Student: The target is a DUF4007 domain-containing protein from Cyanophyceae: MPSNWTFHWQELWRRNDFEFQNIVKLVYAGQIWGLIRYSVYLYPYLPETVEIDQIETNPISRGQQPNRLLEPIGKWLIWYATQVGLRSFSVKESEALIFVVSLNSAVDYYRDIIEMEYMGATNIAPGEDGYVFKFSRDNAAAFIRRHESQWGIPTPVDS

The starting nanobody, numbered sequentially along its chain, is: QVQLVETGGGLVQAGGSLRLSCAASGRTSGIRTMAWFRQAPGTEREFVALITRTGPMNYADSVKGRFVISRDNDKNMAYLQMNSLKSEDTAIYYCGAAYESIYIPEGVREKINYWGQGTQVTVSS

Computed backbone of the complex, before any changes:
């Protein structure tokens, strides 16, 4: 099956506002397996939230039979953005810390697997619906604990 | 300190179209949401449409399928394309801007940090 990235990551990189947005890659065995683009605002007058703008796993992995590398890739990317929020902000436990707008095909993933709270529907483009999810600080911390219990804590990489 | 200036209002026949523009100036860095509201005489200001910096949009039920919101982040502009206009669309249209990303209509009015002065749209039958 021909497989293309859903998002145009080179264009996202060129248009990225590096004052507020970052792109992070997950690399294993010399291959990029996942990309996440997120926004974070570190000025006192701006909202204390992290917004997941785009997240995607490598299309090559989606054309293969499900395997264990494919499942944790998305979770590790979300883990990273969540850690940014938890480390950057001291919002109250019930206040929203993380937002993401899901495609229809990923609603069950965010609701049931990541366990984010559904907030409502939006439009991503003409004729394309999106579905808004959030983590409170409490739920973000709980996700971190569940993920690390299952997959371990990352080891620092010497540079 | 953000200033919003609406243009494009006017008189139009029912069934016609208008395109509103909102130009933002000043400290526009960090504005995540731009929105359109409208107010007819004797009513409260009501939500029409919103768009976030990264693209997600929302609309009031009364305008879905007829109005299209868009924005140009490089120019700090938001637009409202209004098609199939009806007499009940007659109102002063206000542009709003917020630092917060607002994805859904609930609570949007209270989260707007800056408002424009408005532009009149009049739809004649």
């Amino acid at each position: 099956m021909p497989s293309n990235w859903t998002f145009h990551w080179q264009e996202l990189w060129r248009r990225n506002d590096f004052e507020f947005q970052n792109i992070v890659k997950l690399v294993y065995a010399g291959q990029i397996w996942g990309l996440i683009r997120y926004s974070v605002y570190l000025y006192p007058y701006l909202p204390e939230t992290v917004e997941i703008d785009q997240i995607e796993t490598n299309p090559i992995s989606r054309g293969q039979q499900p395997n264990r590398l494919l499942e944790p890739i998305g979770k590790w990317l979300i883990w990273y953005a969540t850690q940014v929020g938890l480390r950057s902000f001291s919002v109250k436990e019930s206040e929203a810390l993380i937002f993401v707008v899901s495609l229809n095909s990923a609603v069950d993933y965010y609701r049931d697997i990541i366990e984010m709270e559904y907030m409502g529907a939006t439009n991503i483009a003409p004729g394309e619906d999106g579905y808004v999810f959030k983590f409170s600080r409490d739920n973000a911390a709980a996700f971190i604990r569940r993920h690390e219990s299952q997959w371990g804590i990352p080891t620092p990489v010497d540079s | 300190q953000v200033q919003l200036v609406e243009t494009g209002g006017g008189l139009v026949q029912a069934g016609g179209s208008l395109r509103l523009s909102c130009a933002a100036s000043g400290r526009t860095s960090g504005i995540r949401t731009m929105a359109w509201f409208r107010q007819a005489p004797g009513t409260e200001r009501e939500f029409v449409a919103l768009i976030t910096r990264t693209g997600p949009m929302n609309y009031a039920d009364s305008v879905k399928g007829r109005f299209v919101i868009s924005r140009d982040n490089d120019k700090n502009m938001a637009y409202l394309q209004m098609n199939s206009l009806k007499s009940e669309d007659t109102a002063i249209y206000y542009c709003g801007a917020a630092y917060e990303s607002i994805y859904i209509p609930e609570g949007v009015r209270e989260k707007i940090n800056y408002w424009g002065q408005g532009t009149q749209v009049t739809v004649s039958s």

Tutor: Every structure and effect on binding here is a computed estimate, presumably reasonable but not measured.

Student: The binder's P56, in CDR2, rests against target V101 and T122. Does the P56→T variant still hold onto the target as well as before?

Tutor: No, it is predicted to hold on less well, so the start remains the baseline. Threonine keeps T122 but loses V101, although binder Y103 gains a backbone hydrogen bond to T122. A branched, polar side chain may fit this spot poorly.

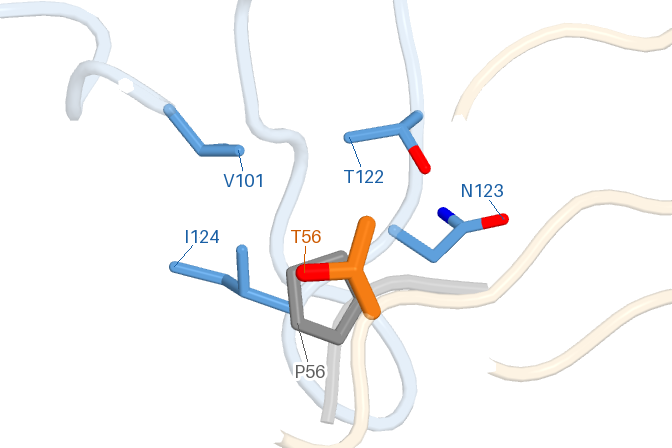
P56→T beside target V101 and T122, with the old side chain gray, the new one orange and target residues blue. The close-ups each come from a single predicted structure, whose polar contacts are dashed; the text follows the consensus of the predictions, so the two can differ.

Student: How's binding affected by S29→F, S101→A and G107→N together? In CDR1, S29 grazes target E19, F20 and Y45. In CDR3, S101 hydrogen-bonds to target E51, and G107 makes no lasting contact.

Tutor: Positively, by prediction, and this becomes the baseline. F29 nestles against target E19, F20, Y41, Y43 and L46. A101 just leans on E51, binder Y103 now hydrogen-bonds to that glutamate, and N107 stays clear. A ring plausibly suits the aromatic patch, but this variant alone cannot divide the credit.

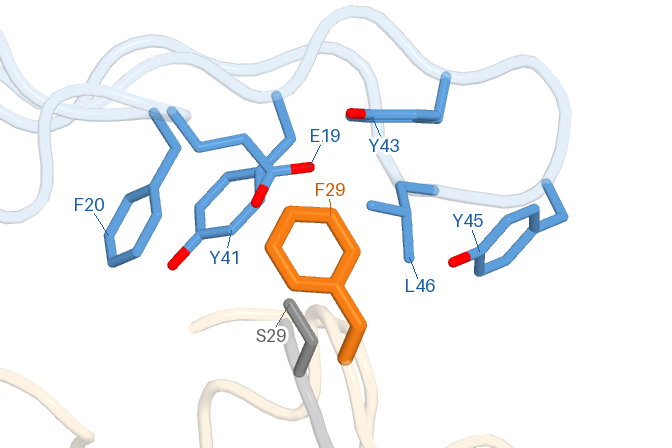
S29→F among target E19, F20, Y41, Y43 and L46.

Student: Besides bonding to E51, the binder's Y103 lies against target F99, V101 and V132. Is Y103→K an upgrade?

Tutor: No, a large predicted downgrade, with no reliable bound arrangement. Lysine could in principle pair with E51, but it probably cannot cover that hydrophobic strand surface as a ring does.

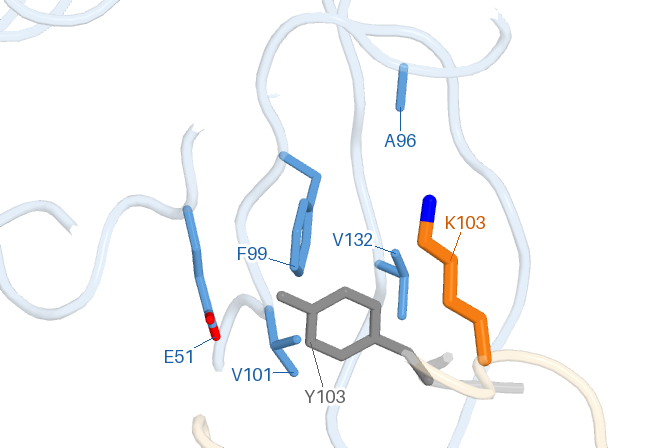
Y103→K near target E51, F99, V101 and V132.

Student: In the baseline, the binder's P56 contacts only target T122. Does the P56→A variant hold on as well?

Tutor: Yes, and even better in the prediction, making it the new baseline. Alanine keeps T122, while binder R53 gains a salt bridge to target D53 and binder M57 reaches target I124. Perhaps a small residue lets CDR2 settle in a way that neither proline nor bulkier threonine allows.

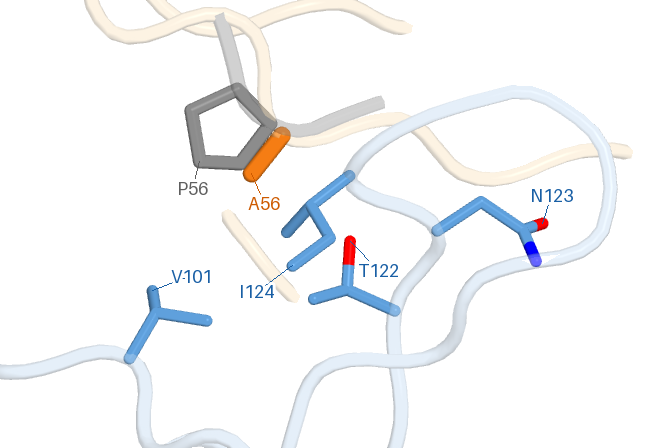
P56→A beside target T122, N123 and I124.

Student: The binder's Y99, in CDR3, sits on target loop residues L46 and P47. How's binding affected by Y99→D?

Tutor: Negatively, the model suggests. Aspartate still touches both, and small contacts appear elsewhere, but CDR1 slips: R27 loses target Y45, and F29 loses target E19 and Y41. A short, charged side chain is probably a poor partner for leucine and proline.

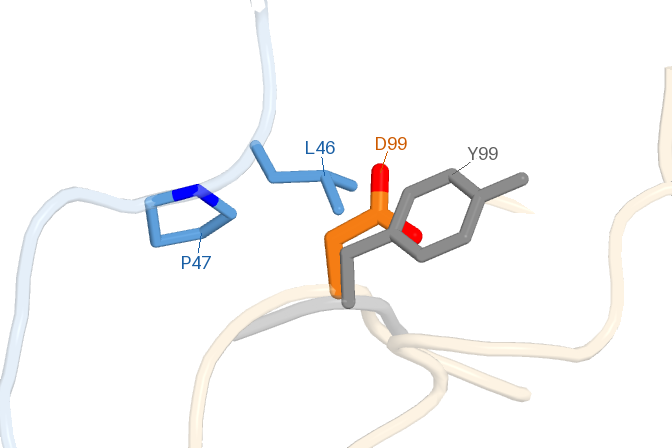
Y99→D beside target L46 and P47.

Student: Is combining G30→R, R32→F and Y59→R an upgrade? G30 brushes target Y41 and L46, and Y59 brushes target N123. R32 lies against target Y41, forms a salt bridge with E51 and hydrogen-bonds to the backbone of P47 and T49.

Tutor: No, it is computed to be a severe downgrade. R30 makes salt bridges with target D17 and E19, and R59 still only brushes N123. F32 has no stable contact, and binder F29 loses target E19 and F20. Losing R32's polar network is a likely cause, though the replacements are not separated.

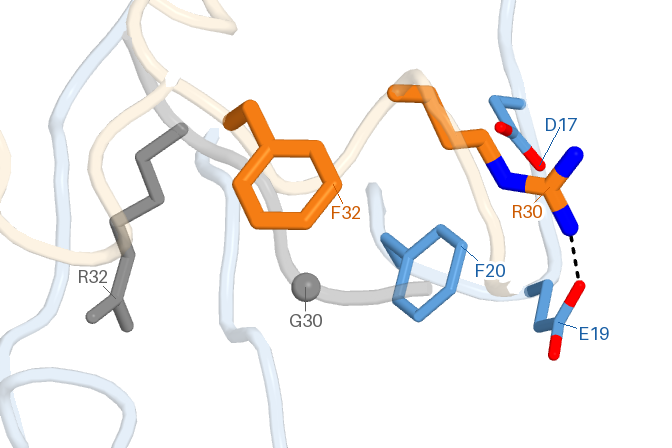
G30→R and R32→F with target D17, E19 and F20, the old binder overlaid on the new pose.

Student: The binder's R53 touches target F20, hydrogen-bonds to S39 and forms salt bridges with E51 and D53. Its N58 bonds to the backbone of target A121, and its I104 covers target M119, G120 and V132. With R53→F, N58→I and I104→V, does it hold on as well?

Tutor: No, the predicted hold is far weaker, and no placement is trustworthy. Phenylalanine and isoleucine cannot make those side-chain bonds, and valine has less reach. Any of these losses could contribute.

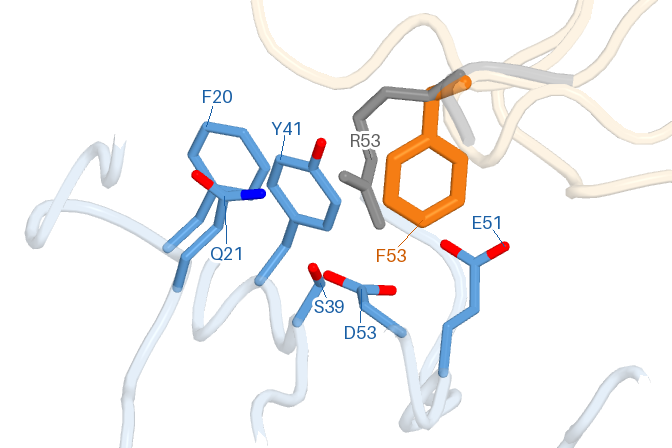
R53→F near target F20, S39, E51 and D53, the variant overlaid on the baseline's pose.

Student: How's binding affected by F29→N, R53→K and Y103→L? Those binder residues occupy the aromatic patch, the acidic pair E51 and D53, and the surface around target F99, respectively.

Tutor: Very negatively, as modelled, with no convincing complex. Lysine keeps the charge but lacks arginine's broad hydrogen-bonding group, and two rings disappear at once. The damage cannot be assigned to one replacement.

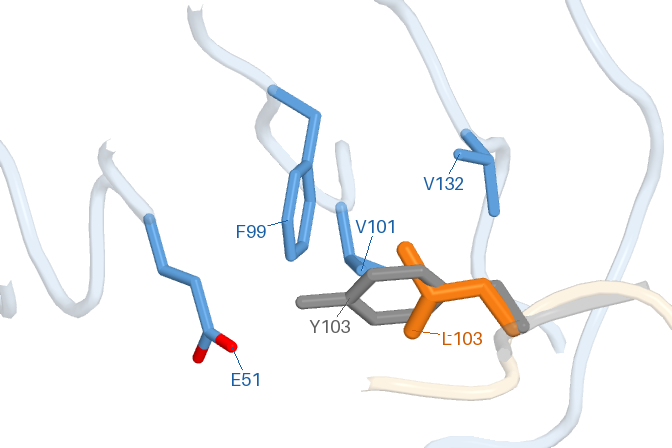
Y103→L near target E51, F99, V101 and V132.

Student: Is R32→F with E100→F and I104→A an upgrade? R32 bonds to target E51, P47 and T49, E100 hardly meets P47, and I104 covers target M119, G120 and V132.

Tutor: No, a steep predicted downgrade, leaving the binder's position uncertain. Removing R32's bonds and shrinking I104's hydrophobic surface could both hurt, and the effect of F100 is unknown.

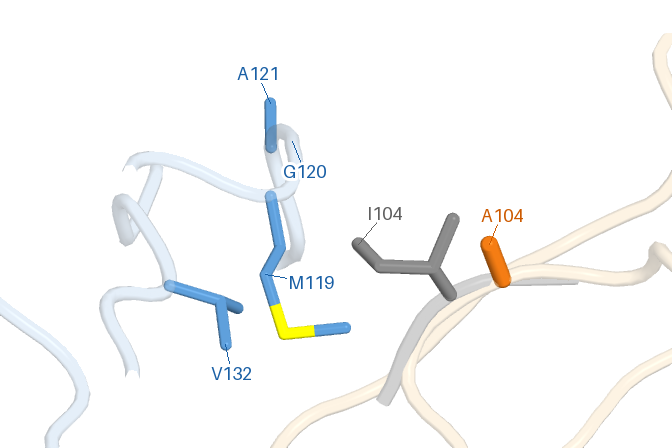
I104→A near target M119, G120 and V132, the variant overlaid on the baseline's pose.

Student: The binder's F29 contacts target E19, F20, Y41, Y43 and L46. With F29→S alone, does it still hold on as well?

Tutor: No, it is expected to hold on less well. Serine retains only F20, and binder R53 loses target F20 and S39 while picking up D17. This isolates position 29 and supports the idea that its ring helps by filling the aromatic patch.

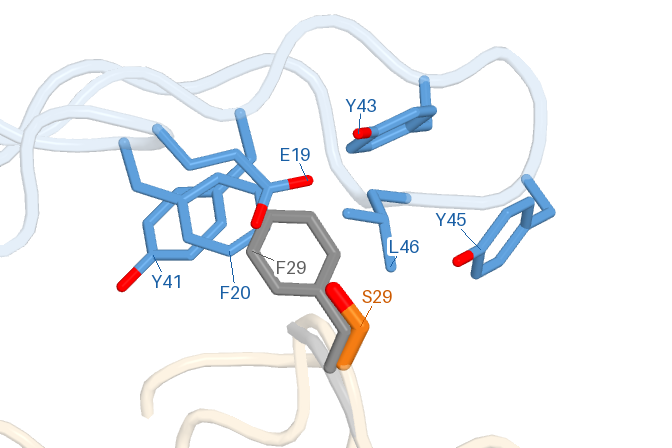
F29→S among target E19, F20, Y41, Y43 and L46.

Student: How's binding affected by F29→S, A56→P and A101→S together? F29 fills that patch, A56 touches target T122, and A101 skims target E51 and F99.

Tutor: Negatively, according to the prediction. This is the starting sequence apart from N107. P56 regains target V101 and S101 bonds to E51 again, but S29 scarcely reaches the patch and binder R53 loses its salt bridge to E51. That fits the separate results at positions 29 and 56, leaving the role of 101 unresolved.

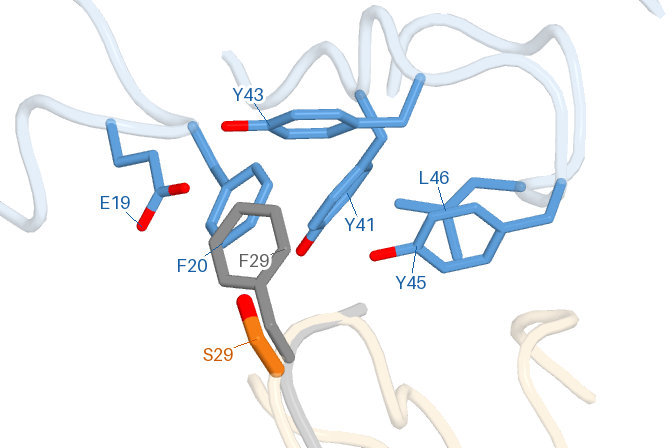
F29→S near target E19, F20 and Y45.

Student: The binder's Y103 bonds to target E51 and covers F99, V101 and V132. Is Y103→S an upgrade?

Tutor: No, a major downgrade in the model, which finds no dependable pose. Serine has a hydroxyl too, but is probably too short to reach E51 or cover the hydrophobic residues.

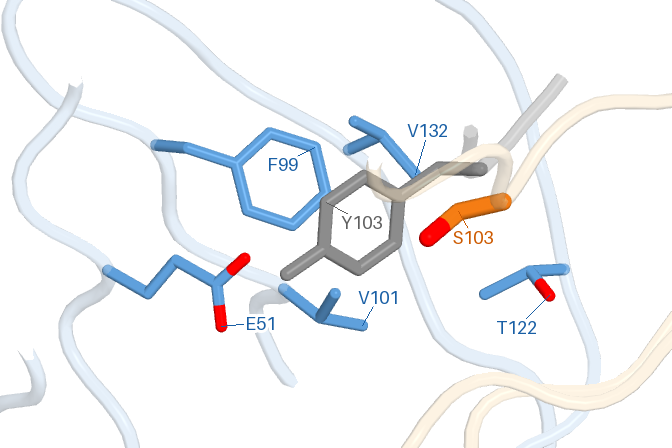
Y103→S near target E51, F99, V101 and V132.

Student: What about R53→Y, A101→G and Y103→F? R53 pairs with target E51 and D53, A101 skims E51 and F99, and Y103 bonds to E51 from its hydrophobic seat. Does this variant hold on as well?

Tutor: No, it is predicted to hold on far less well. F103 still covers target F99, V101 and V132 and gains a backbone bond to T122, but cannot hydrogen-bond to E51. Y53 and G101 make no lasting contact, and binder R32 loses its bonds to target P47 and T49. The eroded polar network may be responsible, so phenylalanine at 103 cannot be judged by itself.

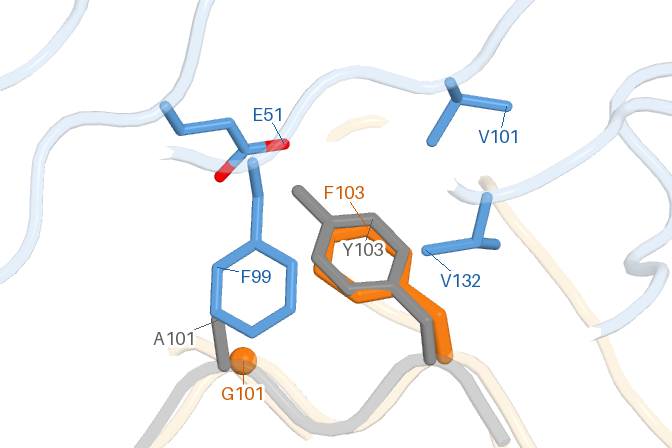
Y103→F and A101→G near target E51, F99, V101 and V132.

Student: How's binding affected by Y103→G, at that same seat on target E51, F99, V101 and V132?

Tutor: Very negatively, by computation. Glycine makes only a backbone hydrogen bond to target T122, and binder F29 and R53 shift their contacts. Together with lysine and serine, this suggests that the tyrosine side chain is an anchor.

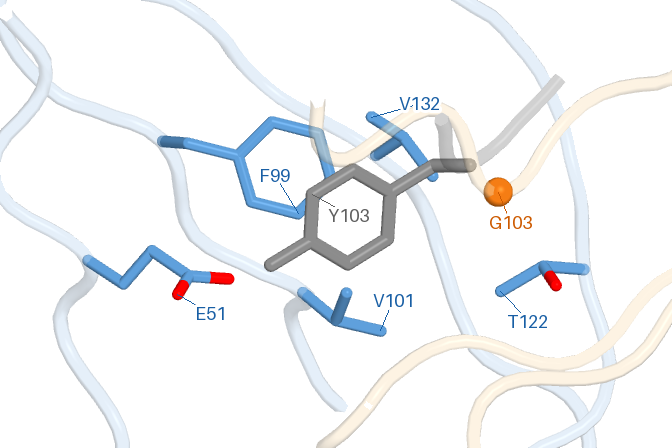
Y103→G near target E51, F99, V101, T122 and V132.

Student: The binder's M57, in CDR2, makes backbone hydrogen bonds with target T122 and N123, and lies against N123 and I124. Is M57→K an upgrade?

Tutor: No, more of a predicted sidegrade, so the baseline keeps methionine. Lysine loses the packing but preserves both bonds. The main chain seems to do most of the work along this strand.

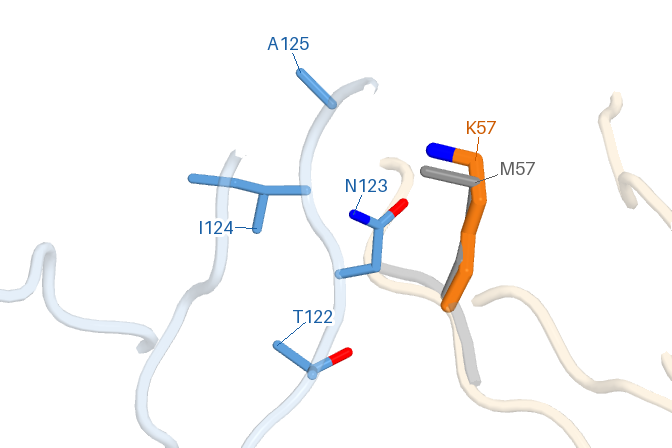
M57→K beside target T122, N123 and I124.

Student: The binder's Y99 rests on target L46 and P47. Does the Y99→F variant still hold on as well?

Tutor: Yes, about as well in the prediction, and the baseline keeps tyrosine. Phenylalanine makes the same contacts. Given the aspartate result, the ring appears useful and the hydroxyl dispensable.

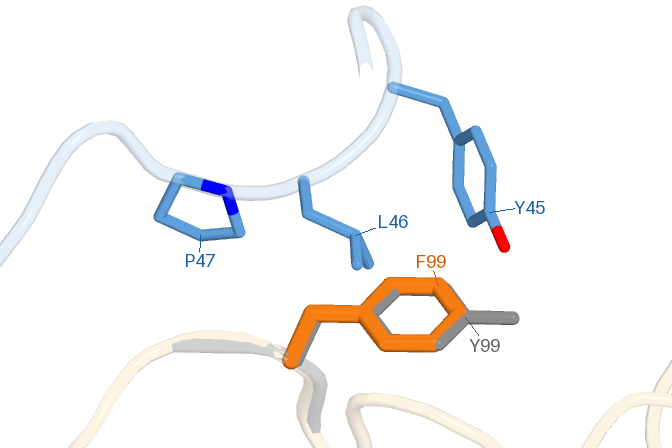
Y99→F beside target L46 and P47.

Student: Which design comes out best overall?

Tutor: The baseline carrying S29→F, P56→A, S101→A and G107→N, with a confidently modelled interface and better predicted binding than the start: QVQLVETGGGLVQAGGSLRLSCAASGRTFGIRTMAWFRQAPGTEREFVALITRTGAMNYADSVKGRFVISRDNDKNMAYLQMNSLKSEDTAIYYCGAAYEAIYIPENVREKINYWGQGTQVTVSS

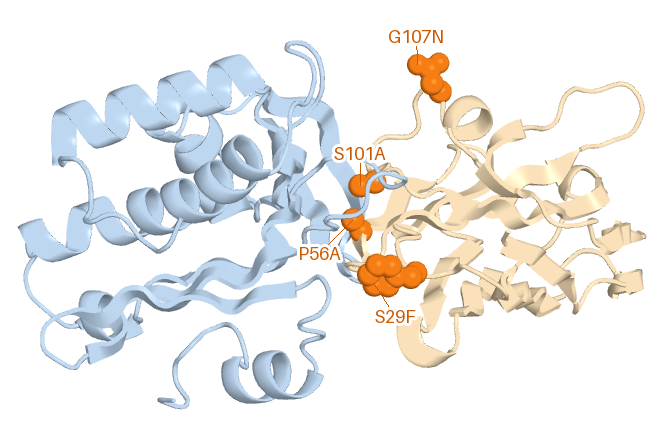
The final complex, with the target pale blue, the binder pale orange and side chains that differ from the start as orange spheres.

Student: So what does this target want from a binder?

Tutor: The predictions favor rings at three binder positions: phenylalanine at 29 for the patch around target F20, Y41 and Y43; tyrosine or phenylalanine at 99 for target L46 and P47; and tyrosine at 103, covering target F99, V101 and V132 while bonding to E51.

They also favor keeping binder R32 and R53 facing the target's acidic E51 and D53, with binder N58 and I104 along target M119 to A121, though these were changed only in combinations. Position 56 does best with small alanine, while 57 contributes mainly backbone bonds and tolerates lysine. The predictions argue against shrinking 29, putting aspartate at 99 or threonine at 56, trading the arginines for rings and, most clearly, removing the ring at 103.